The target was a bacterial DUF3805 domain-containing protein.

Target sequence: MSFPQLDMSHPIFRDYTWELDVVPPWRVEDCEHCLEFTQPESAGAVHISGAWKSNGVVSETEMLSQVTEHCSDDAEPEKVRCGAFAGYVAEYVDWQEGTFWKKWFVARGRSLLFISYNCPQGDEDFETEEVTSLLSSLRSK

Starting nanobody, numbered sequentially along the chain: DVQLVESGGGLVQPGGSLRLSCAASESSFSKKRLAWYRQGPGEQRELVAVIFTKGGTLYADSVKGRFTISRDNAKNMVYLLMSNLRPEDTAVYYCNRGFGQPWGQGTQVTVSS

Co-folded model of the target and the binder:
Amino acid sequence: MSFPQLDMSHPIFRDYTWELDVVPPWRVEDCEHCLEFTQPESAGAVHISGAWKSNGVVSETEMLSQVTEHCSDDAEPEKVRCGAFAGYVAEYVDWQEGTFWKKWFVARGRSLLFISYNCPQGDEDFETEEVTSLLSSLRSK
Amino acid sequence: DVQLVESGGGLVQPGGSLRLSCAASESSFSKKRLAWYRQGPGEQRELVAVIFTKGGTLYADSVKGRFTISRDNAKNMVYLLMSNLRPEDTAVYYCNRGFGQPWGQGTQVTVSS
């Protein structure tokens, strides 16, 4: 999996093939393998990483297979749109960790995004609207 | 904790049909996603079909229209009905829940004239 290049030139976060608005109080940190988005006093964090498909557009099959590989077997995929990107979202609880996970596998053209939100179990509704709003600004460059 | 056992493989001619079975050891199986994968000679294991907890299905493009995944919750069974088989469908077929679950022995399907 190859990671998109970062563009940090202004309040709109940009990568090689995609961008989104990082509206305060959201903050972004570049981690080695992903971007991490948090708010002050947040319950959890959003992580975004991406892949670029070398041949053809990302298919529905490819996005759904990510649910099978990265989500527990009780996670049900649902269709979702995050701005200009579309695909699938699934959520589950890791009972051993006590962690709630929500994962999006969304694409536009050759760009596939892996998006996750995690927080302690019980806090899953704390910042749902804020996370949805952040992801709604996703668009291709 | 759920043990999955694949069966139903065999030798079949091109254009033929075969039904694979995946048996689960526990009744809670009916609330779980299950997938069929396959691994051909010298190839990496690939996803073939998935049945999700609410009955939605997914197929790899190479098998869409020819393979059908189905579930019998009363029997704790998942099936893969394979029709119009081709030599390139030759592989060991595995059922698995995904997400890092351990692999069984699989069942060999050979499509040869």
């Amino acid at each position: 999996m190859s990671f998109p290049q970062l563009d940090m030139s202004h309040p709109i976060f940009r990568d090689y093939t995609w961008e989104l608005d990082v509206v305060p109080p959201w903050r972004v940190e570049d981690c080695e393998h992903c971007l991490e988005f948090t708010q002050p006093e947040s319950a959890g964090a959003v992580h975004i990483s991406g892949a670029w498909k070398s041949n053809g557009v990302v298919s529905e099959t490819e996005m759904l297979s990510q649910v099978t590989e990265h989500c527990s077997d009780d996670a049900e995929p649902e269709k979702v749109r995050c701005g200009a990107f579309a695909g699938y979202v699934a959520e589950y609880v890791d009972w051993q960790e006590g962690t709630f996970w929500k994962k999006w596998f969304v694409a536009r053209g050759r760009s596939l995004l892996f998006i996750s939100y995690n927080c302690p179990q019980g806090d899953e509704d704390f910042e749902t609207e804020e996370v949805t709003s952040l992801l709604s600004s996703l668009r291709s460059k | 904790d759920v043990q999955l056992v694949e069966s139903g493989g065999g030798l079949v001619q091109p254009g033929g049909s075969l039904r694979l079975s995946c048996a689960a050891s526990e009744s809670s199986f009916s609330k779980k996603r299950l997938a069929w994968y396959r691994q051909g000679p010298g190839e990496q294991r690939e996803l073939v079909a998935v049945i999700f907890t609410k009955g939605g299905t997914l197929y790899a493009d190479s098998v869409k229209g020819r393979f059908t995944i189905s579930r019998d919750n009363a029997k704790n069974m998942v099936y893969l009905l394979m029709s119009n088989l081709r030599p390139e469908d030759t592989a060991v077929y595995y059922c698995n829940r995904g997400f890092g679950q351990p692999w069984g022995q699989g069942t060999q399907v050979t499509v040869s004239s």

Nothing was measured in the lab: the structures were predicted, and each effect was judged by a model's score for the interface.

Let's begin with p.Lys32Leu + p.Arg33Ala + p.Phe99Glu. In CDR1, Lys32 formed a salt bridge with the target's Asp73, while Arg33 hydrogen-bonded to the target backbone at Val67, Thr68, Cys71 and Ser72. Phe99, in CDR3, lay against target residues Glu69 to Ser72 and Tyr92. Computed binding went down sharply, and no reliable complex emerged. Trading two positive charges for a negative one probably suited this acidic surface poorly. The starting design remained our reference, the best so far.

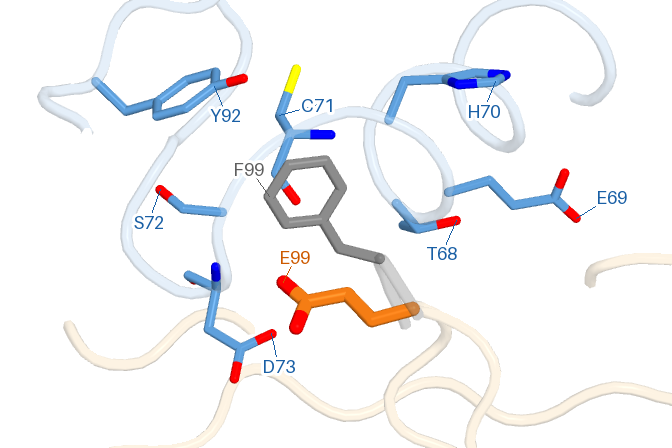
The swap p.Phe99Glu near target residues Thr68 to Asp73 and Tyr92, with the old side chain gray, the new one orange and the target blue. The close-ups each come from a single predicted structure, whose polar contacts are dashed; the text follows the consensus of the predictions, so the two can differ.

The next round was p.Lys32Ile + p.Phe52Asp + p.Leu58Ser. Besides Lys32, with its salt bridge, this involved two CDR2 residues: Phe52 rested on the target's Leu64 and Pro77, and Leu58 on its Thr61 and Leu64. The variant was far inferior by the score and had no dependable pose. Small polar groups plausibly left that hydrophobic patch uncovered.

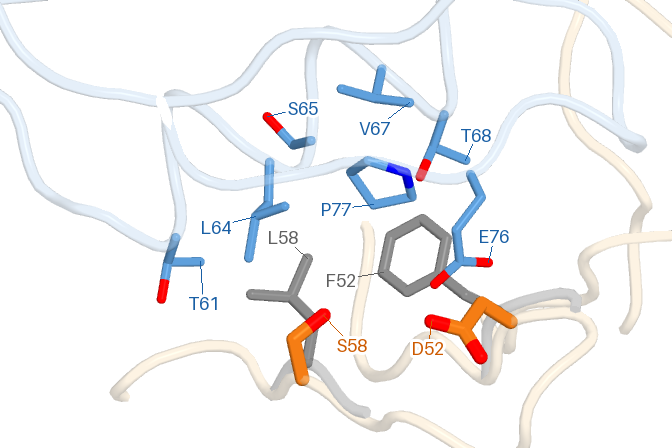
The swaps p.Phe52Asp + p.Leu58Ser, overlaid on the reference pose near the target's Thr61, Leu64 and Pro77.

Then came p.Val50Leu alone, at a CDR2 residue that only grazed the target's Thr68. This was predicted to bind much more weakly, and the model could not settle on a placement. Perhaps there was no room for a longer, differently branched side chain.

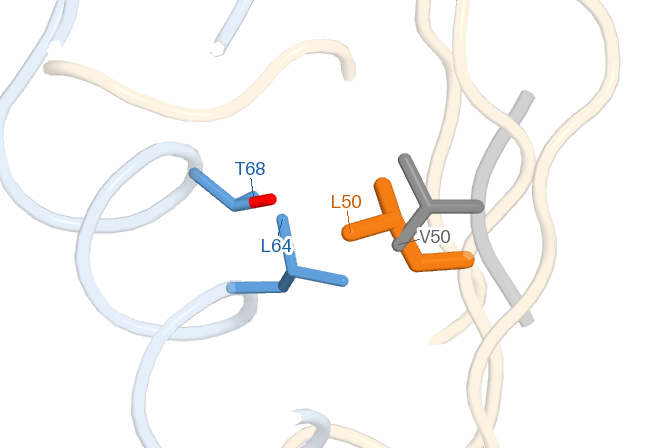
The swap p.Val50Leu beside the target's Leu64 and Thr68.

With p.Phe52Leu + p.Phe99Pro, we return to the two rings, one against the target's Leu64 and Pro77, the other along its Glu69 to Ser72. Phe99 also made a backbone hydrogen bond to the target's Thr68. The pair underperformed badly in silico, with no credible docking. Proline has no backbone NH to donate and leucine offers less surface, so either could have been responsible.

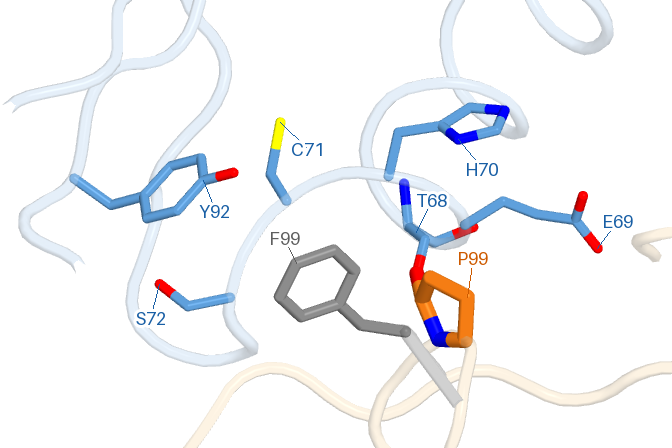
The swap p.Phe99Pro beside target residues Thr68 to Ser72 and Tyr92.

Now consider p.Arg33Leu + p.Gly98Arg + p.Gly100Ser. Arg33 held the target backbone and leaned on its Thr68 and Asp73. In CDR3, Gly98 brushed the target's Thr68, and Gly100 had no steady partner. Computed binding went up, and this became the reference.

The nanobody shifted on the target. Arg98 now hydrogen-bonded to the backbone of the target's Thr68 and Cys71 and formed a salt bridge with its Asp73. Leu33 kept the packing on those same Thr68 and Asp73 residues, and Ser100 hydrogen-bonded to the target's Glu69. Meanwhile, the binder's Lys32 lost its salt bridge and Tyr37 its bond to Glu69. Arg98 seemed to inherit the old arginine's job at the end of the target helix, where exposed carbonyls welcome a positive donor, though the credit belonged to all three swaps together.

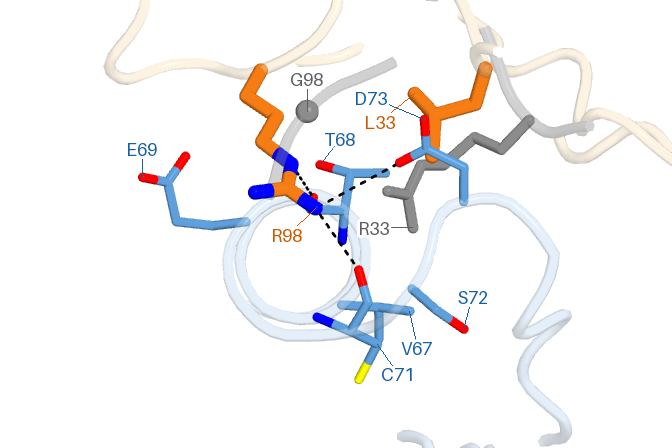
The swaps p.Arg33Leu + p.Gly98Arg among target residues Val67, Thr68, Glu69, Cys71, Ser72 and Asp73.

On that background came p.Phe52Glu + p.Arg97Phe + p.Arg98Tyr. Phe52 now lay on target residues Ala75 to Pro77, and both CDR3 arginines paired with the target's Asp73. The combination was expected to reduce affinity greatly, and it gave no trustworthy complex. Removing both salt bridges while placing an acid near the target's Glu76 was the likely cause.

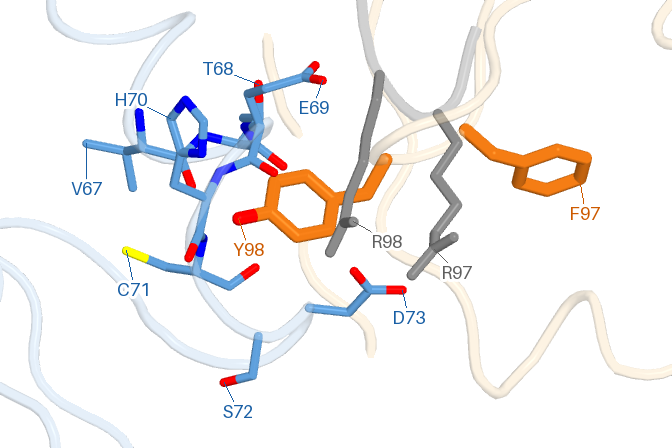
The swaps p.Arg97Phe + p.Arg98Tyr, overlaid on the reference pose near target residues Val67 to Asp73.

The following round combined p.Val50Asp + p.Gly55Tyr + p.Phe99Trp. Val50 sat against the target's Thr68, Gly55 in CDR2 skimmed its Glu76, and Phe99 bonded to its Glu69 through the backbone. The score put this far below the reference, and the pose was uncertain. A buried charge or the added bulk could each have explained it.

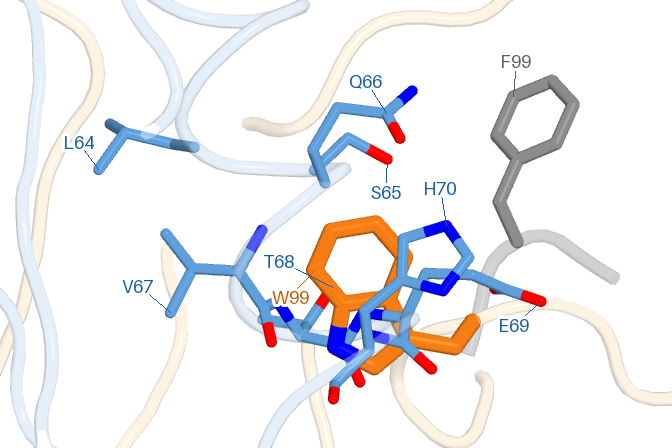
The swap p.Phe99Trp, overlaid on the reference pose beside target residues Leu64 to His70.

Next was p.Lys32Leu + p.Thr53Pro. Lys32 by now made only glancing contact with the target's Asp73, while Thr53, in CDR2, packed against that aspartate and shared a backbone hydrogen bond with it. This design was predicted to bind more tightly, and both swaps were carried forward.

Pro53 rested on the target's Asp73 and Asp74, and Leu32 stayed peripheral. The binder's Lys54 lost a salt bridge to the target's Asp74, and Gly56 lost a hydrogen bond to its Glu76, so the contacts hardly explained the gain. Proline may have steadied the loop. Notice that p.Lys32Leu had also appeared in the opening round, with different companions and while the lysine still had its salt bridge.

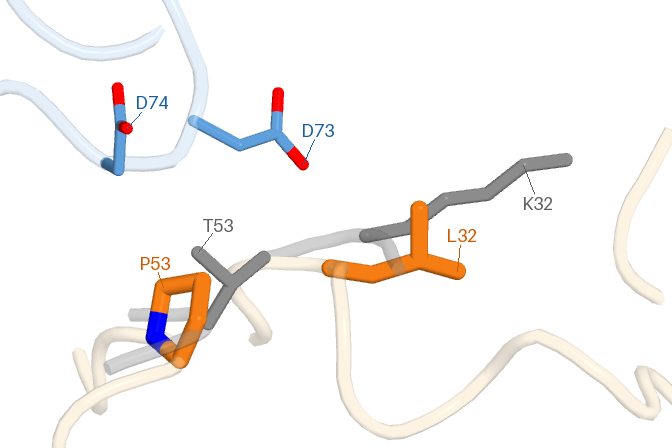
The swaps p.Lys32Leu + p.Thr53Pro beside the target's Asp73 and Asp74.

Take p.Leu32Tyr + p.Leu33Asn + p.Phe52Arg. Leu32 was at the fringe of the target's Asp73, Leu33 lay on its Thr68 and Asp73, and Phe52 covered its Glu76 and Pro77. Computed binding fell steeply, leaving no convincing pose. Even on an acidic target, an added positive charge apparently could not make up for lost nonpolar packing.

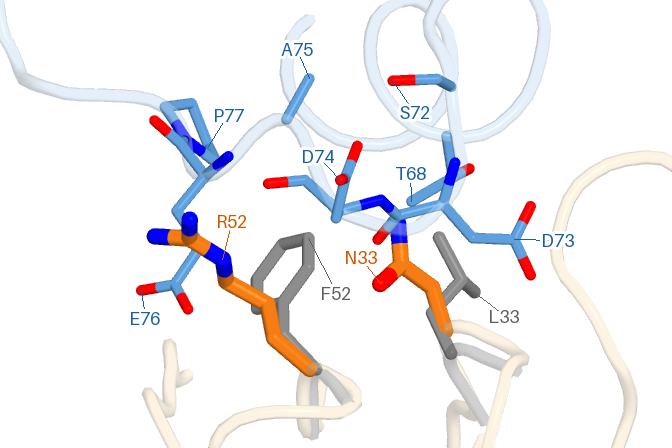
The swaps p.Leu33Asn + p.Phe52Arg, overlaid on the reference pose near the target's Thr68 and Ser72 to Pro77.

That brings us to p.Leu58Phe, where the leucine touched the target's Leu64 and Pro77. It outperformed the reference in silico and took its place. Phe58 kept both contacts and also reached the target's Glu76 and Tyr88. Nearby, the binder's Leu47 gained packing on the target's Ser65, and Val50 on its Leu64. The broad ring probably filled this hydrophobic patch more completely, consistent with the poor showing of the variant that had serine here.

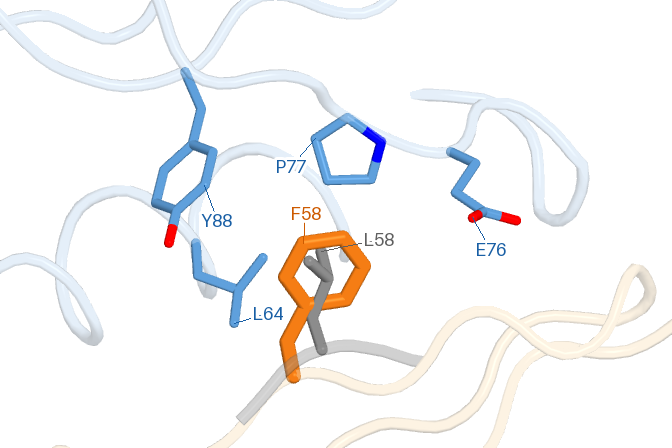
The swap p.Leu58Phe among the target's Leu64, Glu76, Pro77 and Tyr88.

In p.Ser100His, the residue being replaced held the target's Glu69 through both backbone and side chain. The result was markedly inferior by the score. His100 scarcely reached the glutamate, the pose moved, and the binder's Leu47 and Pro53 each lost a contact. A small hydroxyl seemed to fit where a bulkier ring could not.

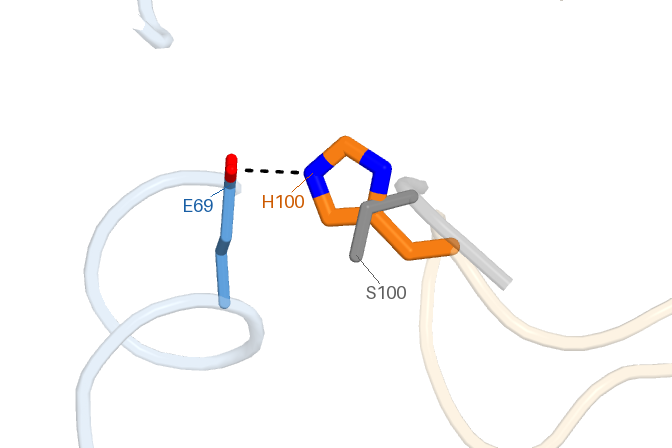
The swap p.Ser100His beside the target's Glu69.

Another single swap was p.Arg98Asp, at the arginine that bonded to the target's Thr68 and Cys71 backbone and paired with its Asp73. Predicted binding was far weaker, with no well-defined complex. Aspartate could not donate those hydrogen bonds and would presumably be repelled by the target's Glu69 and Asp73.

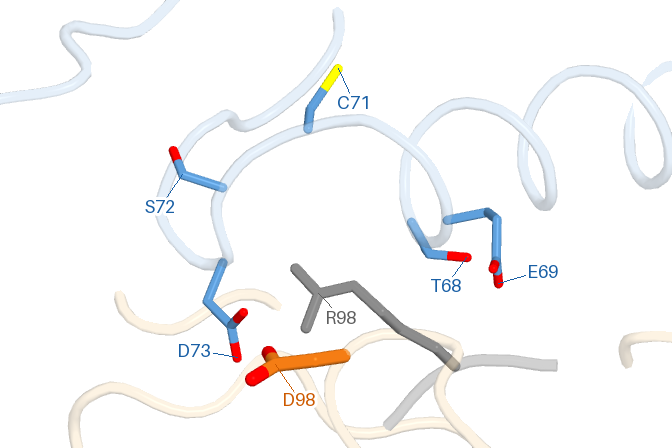
The swap p.Arg98Asp, overlaid on the reference pose near the target's Thr68, Glu69, Cys71, Ser72 and Asp73.

We move to p.Phe52His + p.Phe99Ile. Phe52 spanned target residues Ala75 to Pro77, and Phe99 made its backbone bond to the target's Glu69. The pair fell well short in silico and could not be placed with confidence. A smaller, more polar ring may have packed poorly, or the branched isoleucine may have disturbed CDR3.

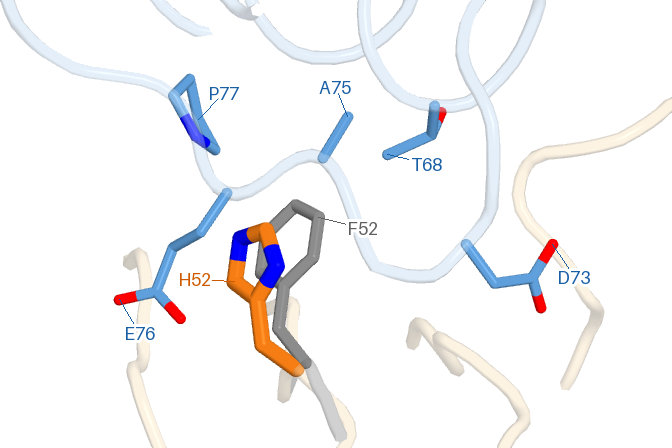
The swap p.Phe52His, overlaid on the reference pose near the target's Ala75, Glu76 and Pro77.

What about p.Leu32Gly, where the leucine made only slight contact with the target's Asp73? It was expected to reduce affinity substantially. Gly32 kept that slight contact, but the binder's Leu33 lost its backbone bond to the same aspartate, and Leu47 came off the target's Ser65. The binder's Lys64 also approached a like charge, the target's Lys79. Glycine may have made CDR1 too flexible to hold its neighbor in place.

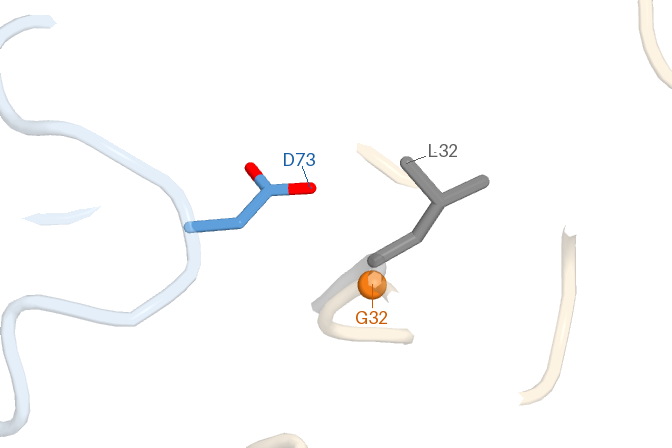
The swap p.Leu32Gly beside the target's Asp73.

Then there was p.Pro53Lys + p.Phe99Leu. Pro53 lay on the target's Asp73 and Asp74, and Phe99 had its backbone bond to the target's Glu69. Computed binding dropped a long way. Both new residues preserved those contacts, although the binder's Val50 lost its packing on the target's Leu64. That did little to explain so large a drop, and lost loop rigidity was only a possibility.

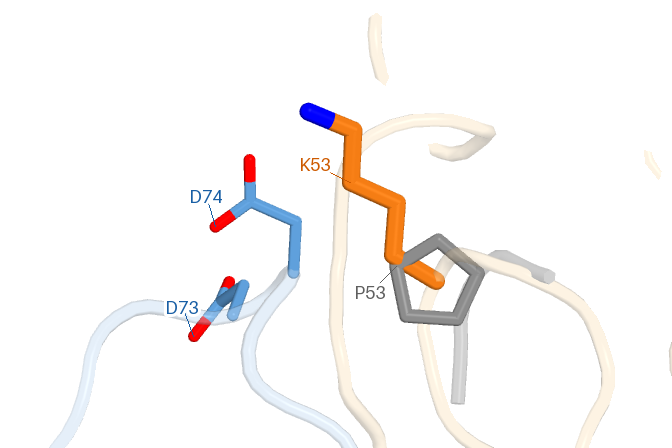
The swap p.Pro53Lys beside the target's Asp73 and Asp74.

The best design was therefore the reference carrying p.Lys32Leu + p.Arg33Leu + p.Thr53Pro + p.Leu58Phe + p.Gly98Arg + p.Gly100Ser. It was far superior to the start by the score, and its interface was modelled with confidence.

Final sequence: DVQLVESGGGLVQPGGSLRLSCAASESSFSKLLLAWYRQGPGEQRELVAVIFPKGGTFYADSVKGRFTISRDNAKNMVYLLMSNLRPEDTAVYYCNRRFSQPWGQGTQVTVSS

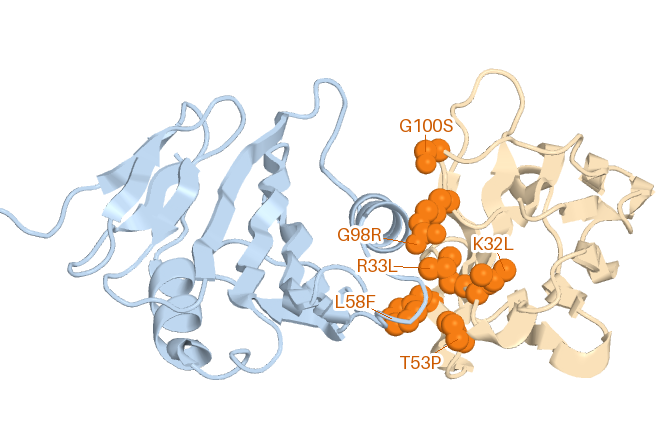
The whole final complex, with the target pale blue, the binder pale orange and the side chains that differ from the start as orange spheres.

So what did this target want? The predictions favored positive hydrogen-bond donors at the acidic end of its helix: the binder's Arg98 against the Thr68 and Cys71 backbone, with both Arg97 and Arg98 pairing with the target's Asp73. They favored a small hydroxyl at binder position 100 for the target's Glu69. They also favored nonpolar cover, with Phe58, Phe52, Val50 and Leu47 over the target's Leu64, Pro77 and Tyr88 patch, Leu33 on its Thr68, and Pro53 along its loop.

The clearest things to avoid, by prediction, were an acid at binder position 98, histidine at 100, leucine at 50 and glycine at 32. Every variant that replaced Phe52 or Phe99 also fared poorly, so both rings looked worth keeping, although neither was ever changed alone.